# A nanobody against an HK97 gp10 family phage protein

The starting design is a 112-residue nanobody whose modelled placement is too uncertain to say where it sits. Its target is an HK97 gp10 family phage protein from Gammaproteobacteria, or possibly one domain of it.

Target: MMDIEGYIKALEKARNALDQAADKILDEATKLRSEYWSSATSEDEKARYSFNVVKQESTIRIRWARMTPFRKAGGDIYRVVPKYLTINKGETYPVSKFKDAGPRELSLIVMYEAQLTTLRAELKKNRSIRQLISRRITENKKLL

Starting design: EVQLVESGGGLVQAGGSLRLSCVASGINLGNSILAWYRQPPGNERDWVATIRGSQSVYADSVKGRFTVSRDNAKNTLYLQMNSLEPEDTATYYCWDLVRAIWGQGTLVTVSS

Backbone model:
Amino acid sequence: MMDIEGYIKALEKARNALDQAADKILDEATKLRSEYWSSATSEDEKARYSFNVVKQESTIRIRWARMTPFRKAGGDIYRVVPKYLTINKGETYPVSKFKDAGPRELSLIVMYEAQLTTLRAELKKNRSIRQLISRRITENKKLL
Amino acid sequence: EVQLVESGGGLVQAGGSLRLSCVASGINLGNSILAWYRQPPGNERDWVATIRGSQSVYADSVKGRFTVSRDNAKNTLYLQMNSLEPEDTATYYCWDLVRAIWGQGTLVTVSS
């Protein structure tokens, strides 16, 4: 007779390891964000686009946004507000989403987006495996 | 003086191939971010491909058909264009990110 509680505990440990692996991807994406922005704004260049890395519960998203100044009465910039771009399909933002980018900014966007595409693909695979494990945990808990 | 000079353009039938070259002088292409753009007649310049070190990225419209490469010993950027289509007709430009300069362009015409 199988030790159901031991099996569940082993599956929970595997799920936690997947979460730690996803956090490594989060760390890399965060490093890439800092590098991109430093390069995009160097030499008094004005960058219109940035990407953000957000963790909500167990989900990590890497999303490009057009950075829009928000102005108060009186005309001063109060804050910069992201207007997030959409992916119609797949894991890659097409170049057409970056309409206002000049050649310098676009070169940075395409080089960083290639790396971000890889990270998004790995996050998707990680989430798929995590969902399978979570189902196995839930099903085996019913046997207790 | 810093220059980028494109060559290798011409008239080719659909399905054909061409290899474009971009020779740099006055700069070392080394680890620079280099790109190919193209300007179809009557349209804006469109991004084609970018290379940094061994990493290259392609526009969806050319992926699988075009290959960007470089030869640092010859200080030259290449674009190998295979399975050419009439929609690939354009003036092709190379571009260097560090110096923010363009070449003068080379015309590619793809006939049906």

All structures and binding outcomes here are computed, and none has been measured. Residues are numbered sequentially along each chain rather than by an antibody scheme. Edits always refer to the binder, and each variant is built on and compared with the running best, initially the starting design.

## The CDR2 and CDR3 loops

R52L swaps a charged CDR2 arginine, with no reliable contacts, for leucine. Predicted affinity turns out lower. The binder still has no dependable position, so contacts cannot explain the drop.

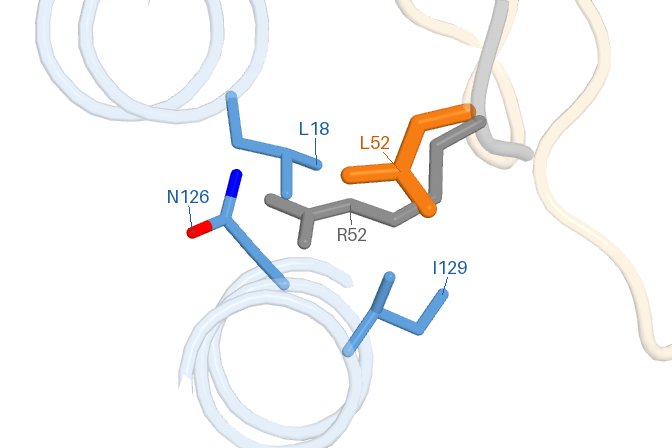
R52L near target Leu18, Asn126 and Ile129, with the old binder laid onto the new pose (old side chain gray, new orange, target residues blue). These views use one predicted model apiece and draw its polar contacts as dashes; only those that persist from model to model count as bonds in the text.

L97W enlarges CDR3 Leu97, which also has no known partner. This edit weakens predicted binding. Placement stays uncertain, and the cause is unclear.

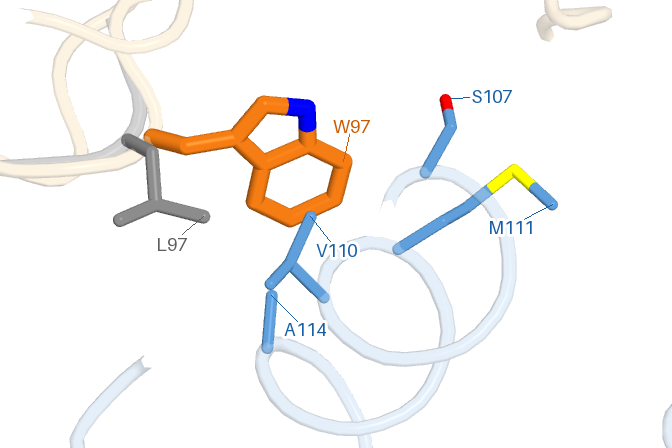
L97W near target Ser107, Val110, Met111 and Ala114, with the old binder laid onto the new pose.

V57I adds one carbon to CDR2 Val57, whose contacts are likewise unresolved. Modelled binding is weaker than that of the running best. Again, no trustworthy interface emerges to suggest why.

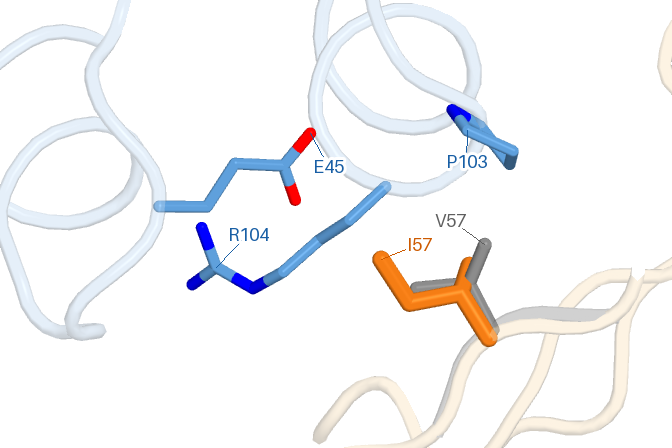
V57I near target Glu45, Pro103 and Arg104, with the old binder laid onto the new pose.

L97D replaces the unplaced Leu97 with a short acidic residue. According to the prediction, this variant binds far better, and it becomes the running best. The nanobody now settles on a target helix. Asp97 rests against target Arg104, hydrogen-bonds to it through its own backbone, and also hydrogen-bonds to target Ser107. A carboxylate probably suits this positive, polar spot better than leucine or tryptophan can.

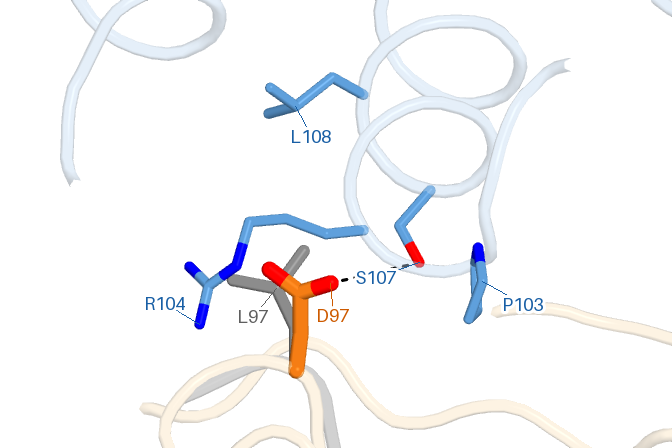
L97D with target Pro103, Arg104, Ser107 and Leu108.

I33Y+R52N+Q55R+A100S spans all three loops. Binder Arg52 and Gln55 lie against target Met111, while Ile33 grazes target Ser107 and Leu108, and Ala100 grazes target Arg104. The predicted effect is strongly unfavorable. The binder moves elsewhere: its Arg55 forms salt bridges with target Asp23 and Asp27, Asn52 hydrogen-bonds to target Thr30, and Tyr33 meets target Arg33 and Val53. These contacts apparently cannot replace the earlier site, though no single edit can be blamed.

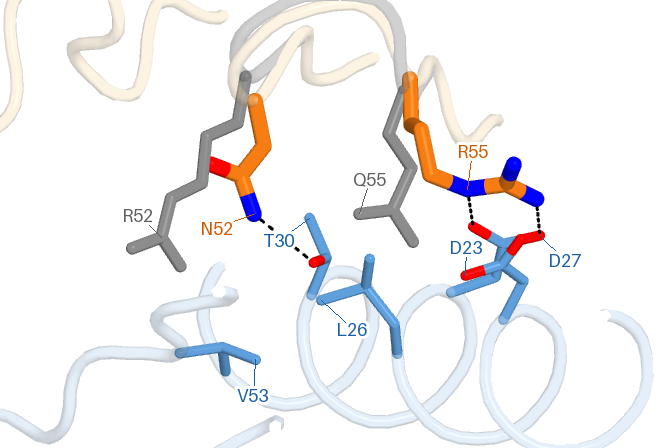
Q55R and R52N with target Asp23, Leu26, Asp27, Thr30 and Val53, with the old binder laid onto the new pose.

## CDR3 beside target Arg104

D97E lengthens the residue touching target Arg104 and Ser107 while keeping its charge. Computed affinity comes out far lower. The binder loses its defined position, suggesting that charge alone is insufficient and that one extra methylene misplaces the carboxylate.

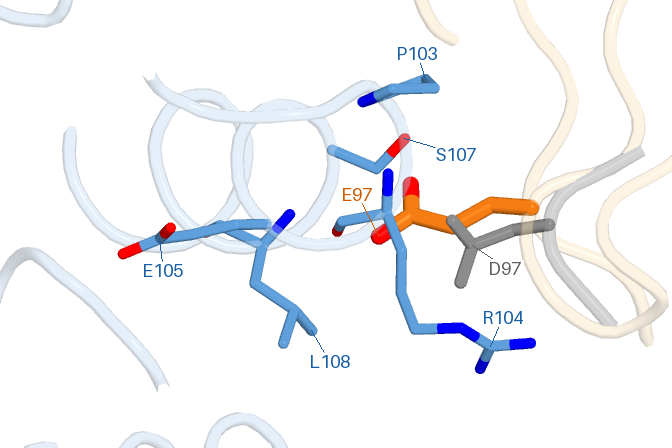
D97E laid onto the earlier pose, with target Pro103, Arg104, Glu105, Ser107 and Leu108.

D97Q offers the same two target residues a longer, neutral amide. This edit greatly weakens predicted binding, and no reliable placement remains. Glutamine can hydrogen-bond, but it lacks both the short reach and the charge that seem to make aspartate fit.

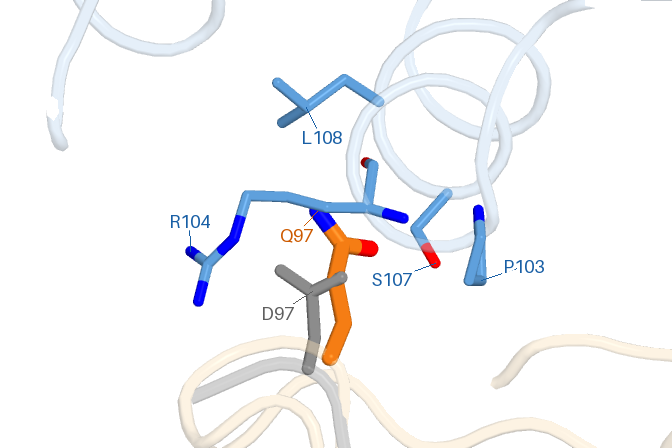
D97Q laid onto the earlier pose, with target Pro103, Arg104, Ser107 and Leu108.

V98T puts a hydroxyl on a residue that only brushes target Arg104. Modelled binding is stronger than that of the running best, so the edit is carried forward. Thr98 hydrogen-bonds to that arginine through its own backbone. The similarly shaped but more polar side chain may therefore help indirectly, by adjusting the loop.

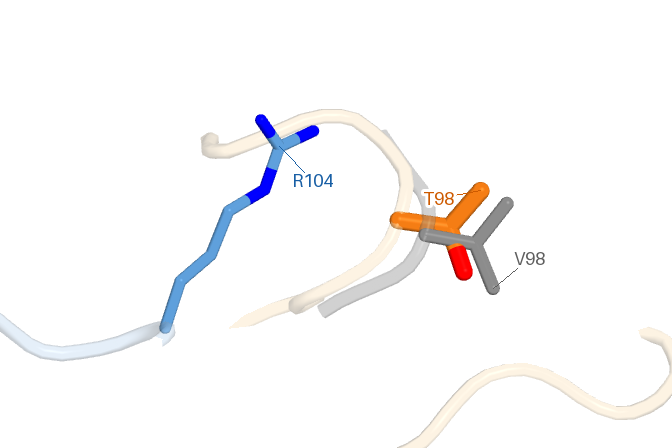
V98T with target Arg104.

## The CDR2 edge

Q55M makes the residue lying against target Met111 nonpolar. The variant is predicted to bind about as well as the running best and is not kept. Met55 touches target Met111 and Gln115, while binder Thr50 loses target Val110. The gain and loss may cancel.

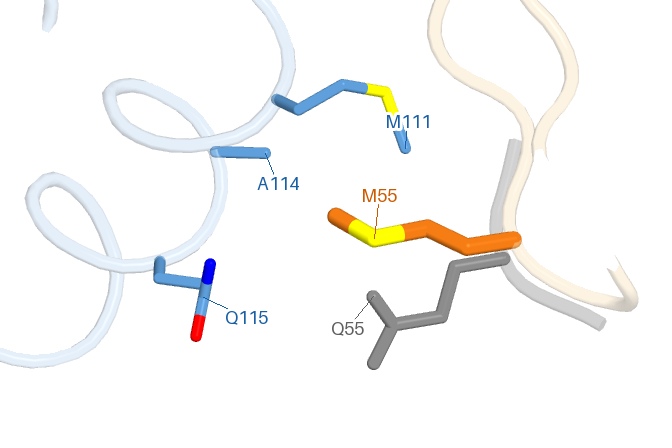
Q55M with target Met111, Ala114 and Gln115.

S56K adds a positive charge where serine has no lasting target contact. The predicted effect is essentially null, and Ser56 stays. Lys56 finds no partner either. Binder Thr50 again loses target Val110, suggesting that this contact matters little.

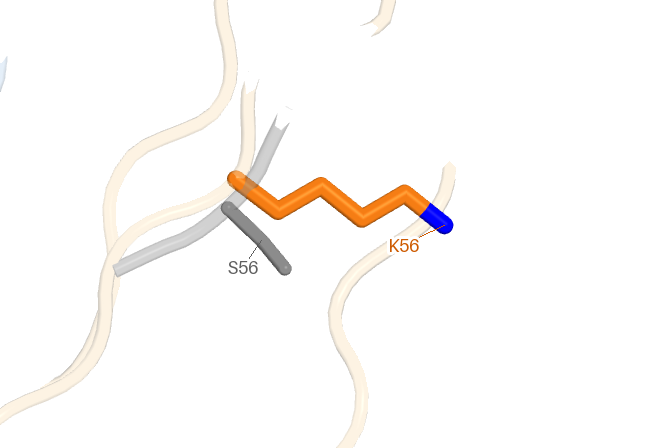
S56K, with no target residue close enough to draw.

## Across the loops

T50N+D97S+R99P+A100K alters Thr50, which lies against target Val110 and Met111, and Asp97, which engages target Arg104 and Ser107. Binder Arg99 and Ala100 only skim that arginine. Predicted affinity turns out far lower, with no dependable pose. Losing Asp97 is a plausible cause, given the single substitutions there, but the other edits could contribute.

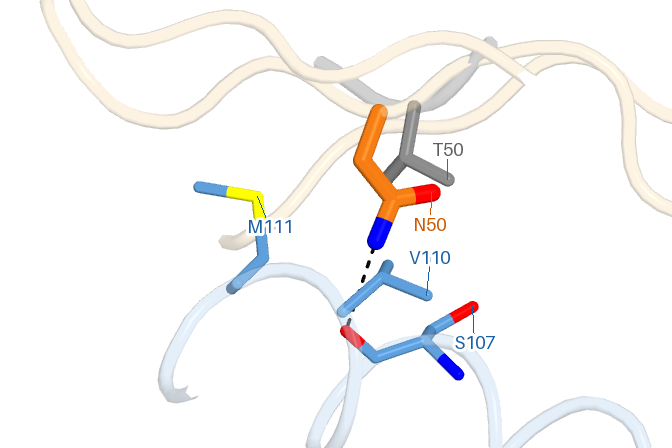
T50N with target Ser107, Val110 and Met111.

L34S+R52K+Q55M+A100N changes Leu34, which has no steady contact, Arg52 and Gln55, both against target Met111, and Ala100, at the fringe of target Arg104. The combination strengthens predicted binding and becomes the running best.

Lys52 and Met55 still cover target Met111, Asn100 brushes target Pro103, and Ser34 remains out of contact. Binder Asp97 trades its two earlier hydrogen bonds for a salt bridge with target Arg104, against which binder Trp95 now packs. Binder Thr50 shifts from target Val110 to Ser107. This closer engagement of the arginine may explain the gain. Q55M alone was neutral, and no individual edit can take the credit.

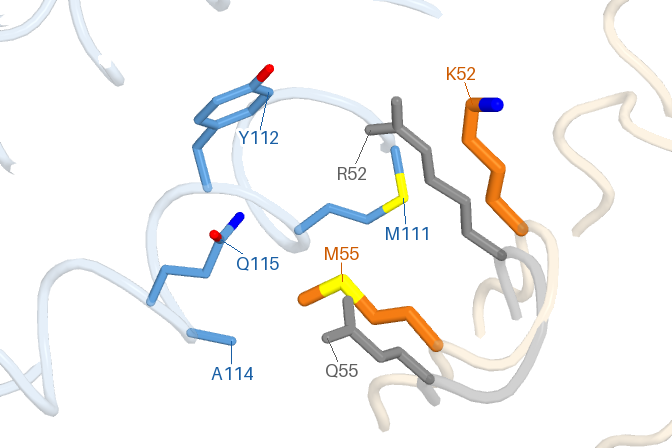
Q55M and R52K with target Met111, Tyr112, Ala114 and Gln115.

I33V+M55L+D97P+N100D replaces Met55, on target Met111, and Asp97, salt-bridged to target Arg104. Binder Ile33 lightly touches target Ser107, Leu108 and Met111, as Asn100 does target Pro103. Modelled binding is far weaker than that of the running best, and placement becomes uncertain. Proline cannot form the salt bridge and constrains the backbone, a likely cause that this combination does not isolate.

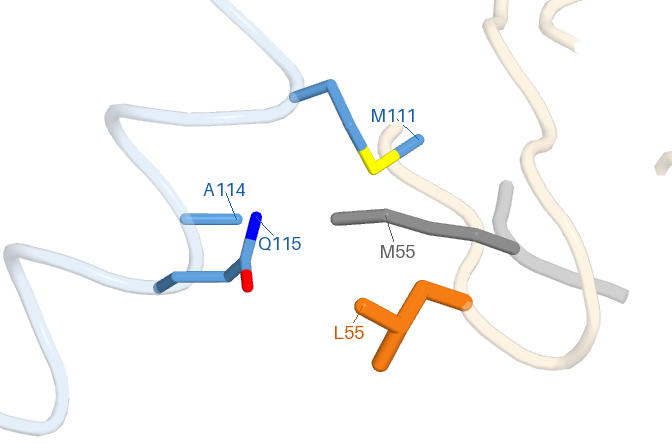
M55L with target Met111, Ala114 and Gln115.

N28T+G30K+S56K+R99K changes four residues without persistent target contacts. According to the prediction, the variant binds much like the running best, which stays. The new side chains also miss the target, probably explaining the indifference, although binder Met55 picks up target Gln115.

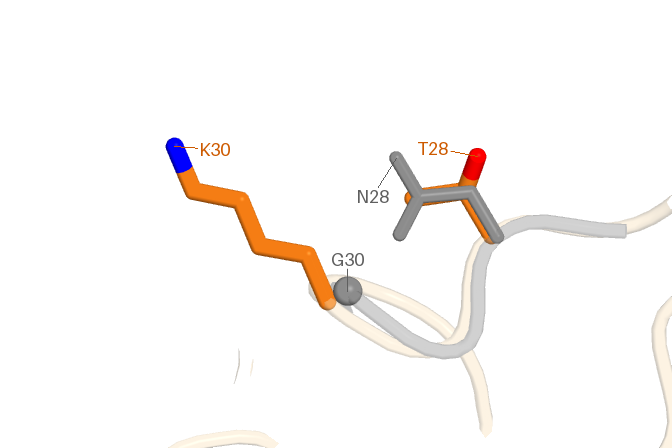
N28T and G30K, with no target residue close enough to draw.

G30K alone replaces a CDR1 glycine that sits clear of the target. Its predicted effect is about neutral, and it is not carried forward. Lys30 makes no steady contact, so its charge presumably has nothing to pair with.

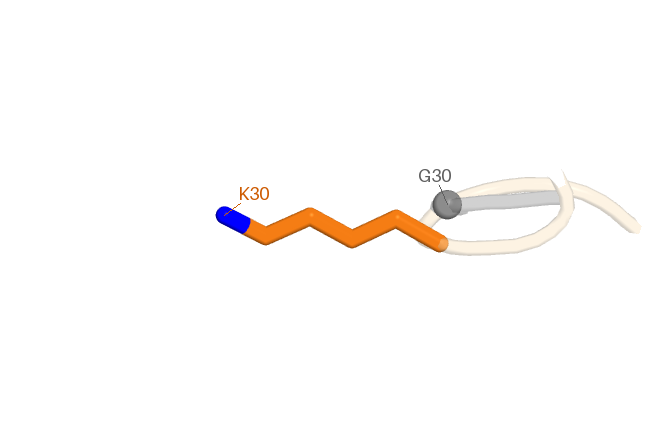
G30K, with no target residue close enough to draw.

## Position 50 against the helix

T50F puts an aromatic ring where threonine rests on target Ser107 and Met111. Computed affinity comes out far lower. Phe50 touches target Leu106, Ser107 and Val110 but loses Met111, while binder Ile33 settles against target Ser107. The ring may be too bulky for the close fit here, despite reaching new partners.

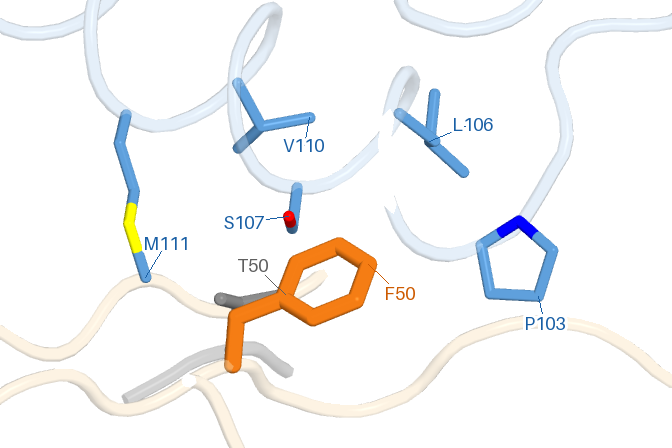
T50F with target Pro103, Leu106, Ser107, Val110 and Met111.

## What this target wants

The overall best design carries L34S+R52K+Q55M+L97D+V98T+A100N. It is predicted to bind far better than the start, with moderate confidence in its interface.

Final design: EVQLVESGGGLVQAGGSLRLSCVASGINLGNSISAWYRQPPGNERDWVATIKGSMSVYADSVKGRFTVSRDNAKNTLYLQMNSLEPEDTATYYCWDDTRNIWGQGTLVTVSS

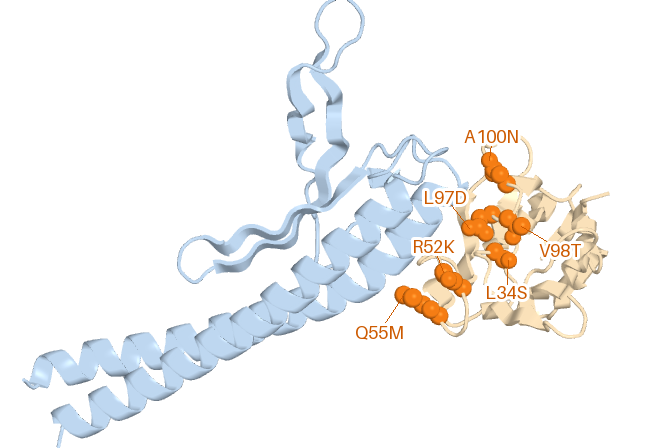
The final complex, with the target pale blue, the binder pale orange and side chains that differ from the start as orange spheres.

The predictions favor a binder lying along the target helix from Pro103 to Met111. The clearest preference is for a short acidic side chain, binder Asp97, at target Arg104. Threonine is favored over valine next door at binder position 98, although its contact does not persist in the final model.

The rest is mostly packing. Binder Tyr37, Trp95 and Trp102 surround target Pro103, and Trp47 covers target Val95, Leu106 and Val110, though none of these aromatics was varied. Target Met111 is cradled by binder Thr50, Lys52, Met55 and Val57, apparently suiting side chains with nonpolar stretches.

The predictions argue against lengthening or neutralizing binder Asp97 and against a bulky ring at position 50, where compact threonine is preferred. Adding lysine at binder positions 30 or 56, away from the target, brings no expected gain.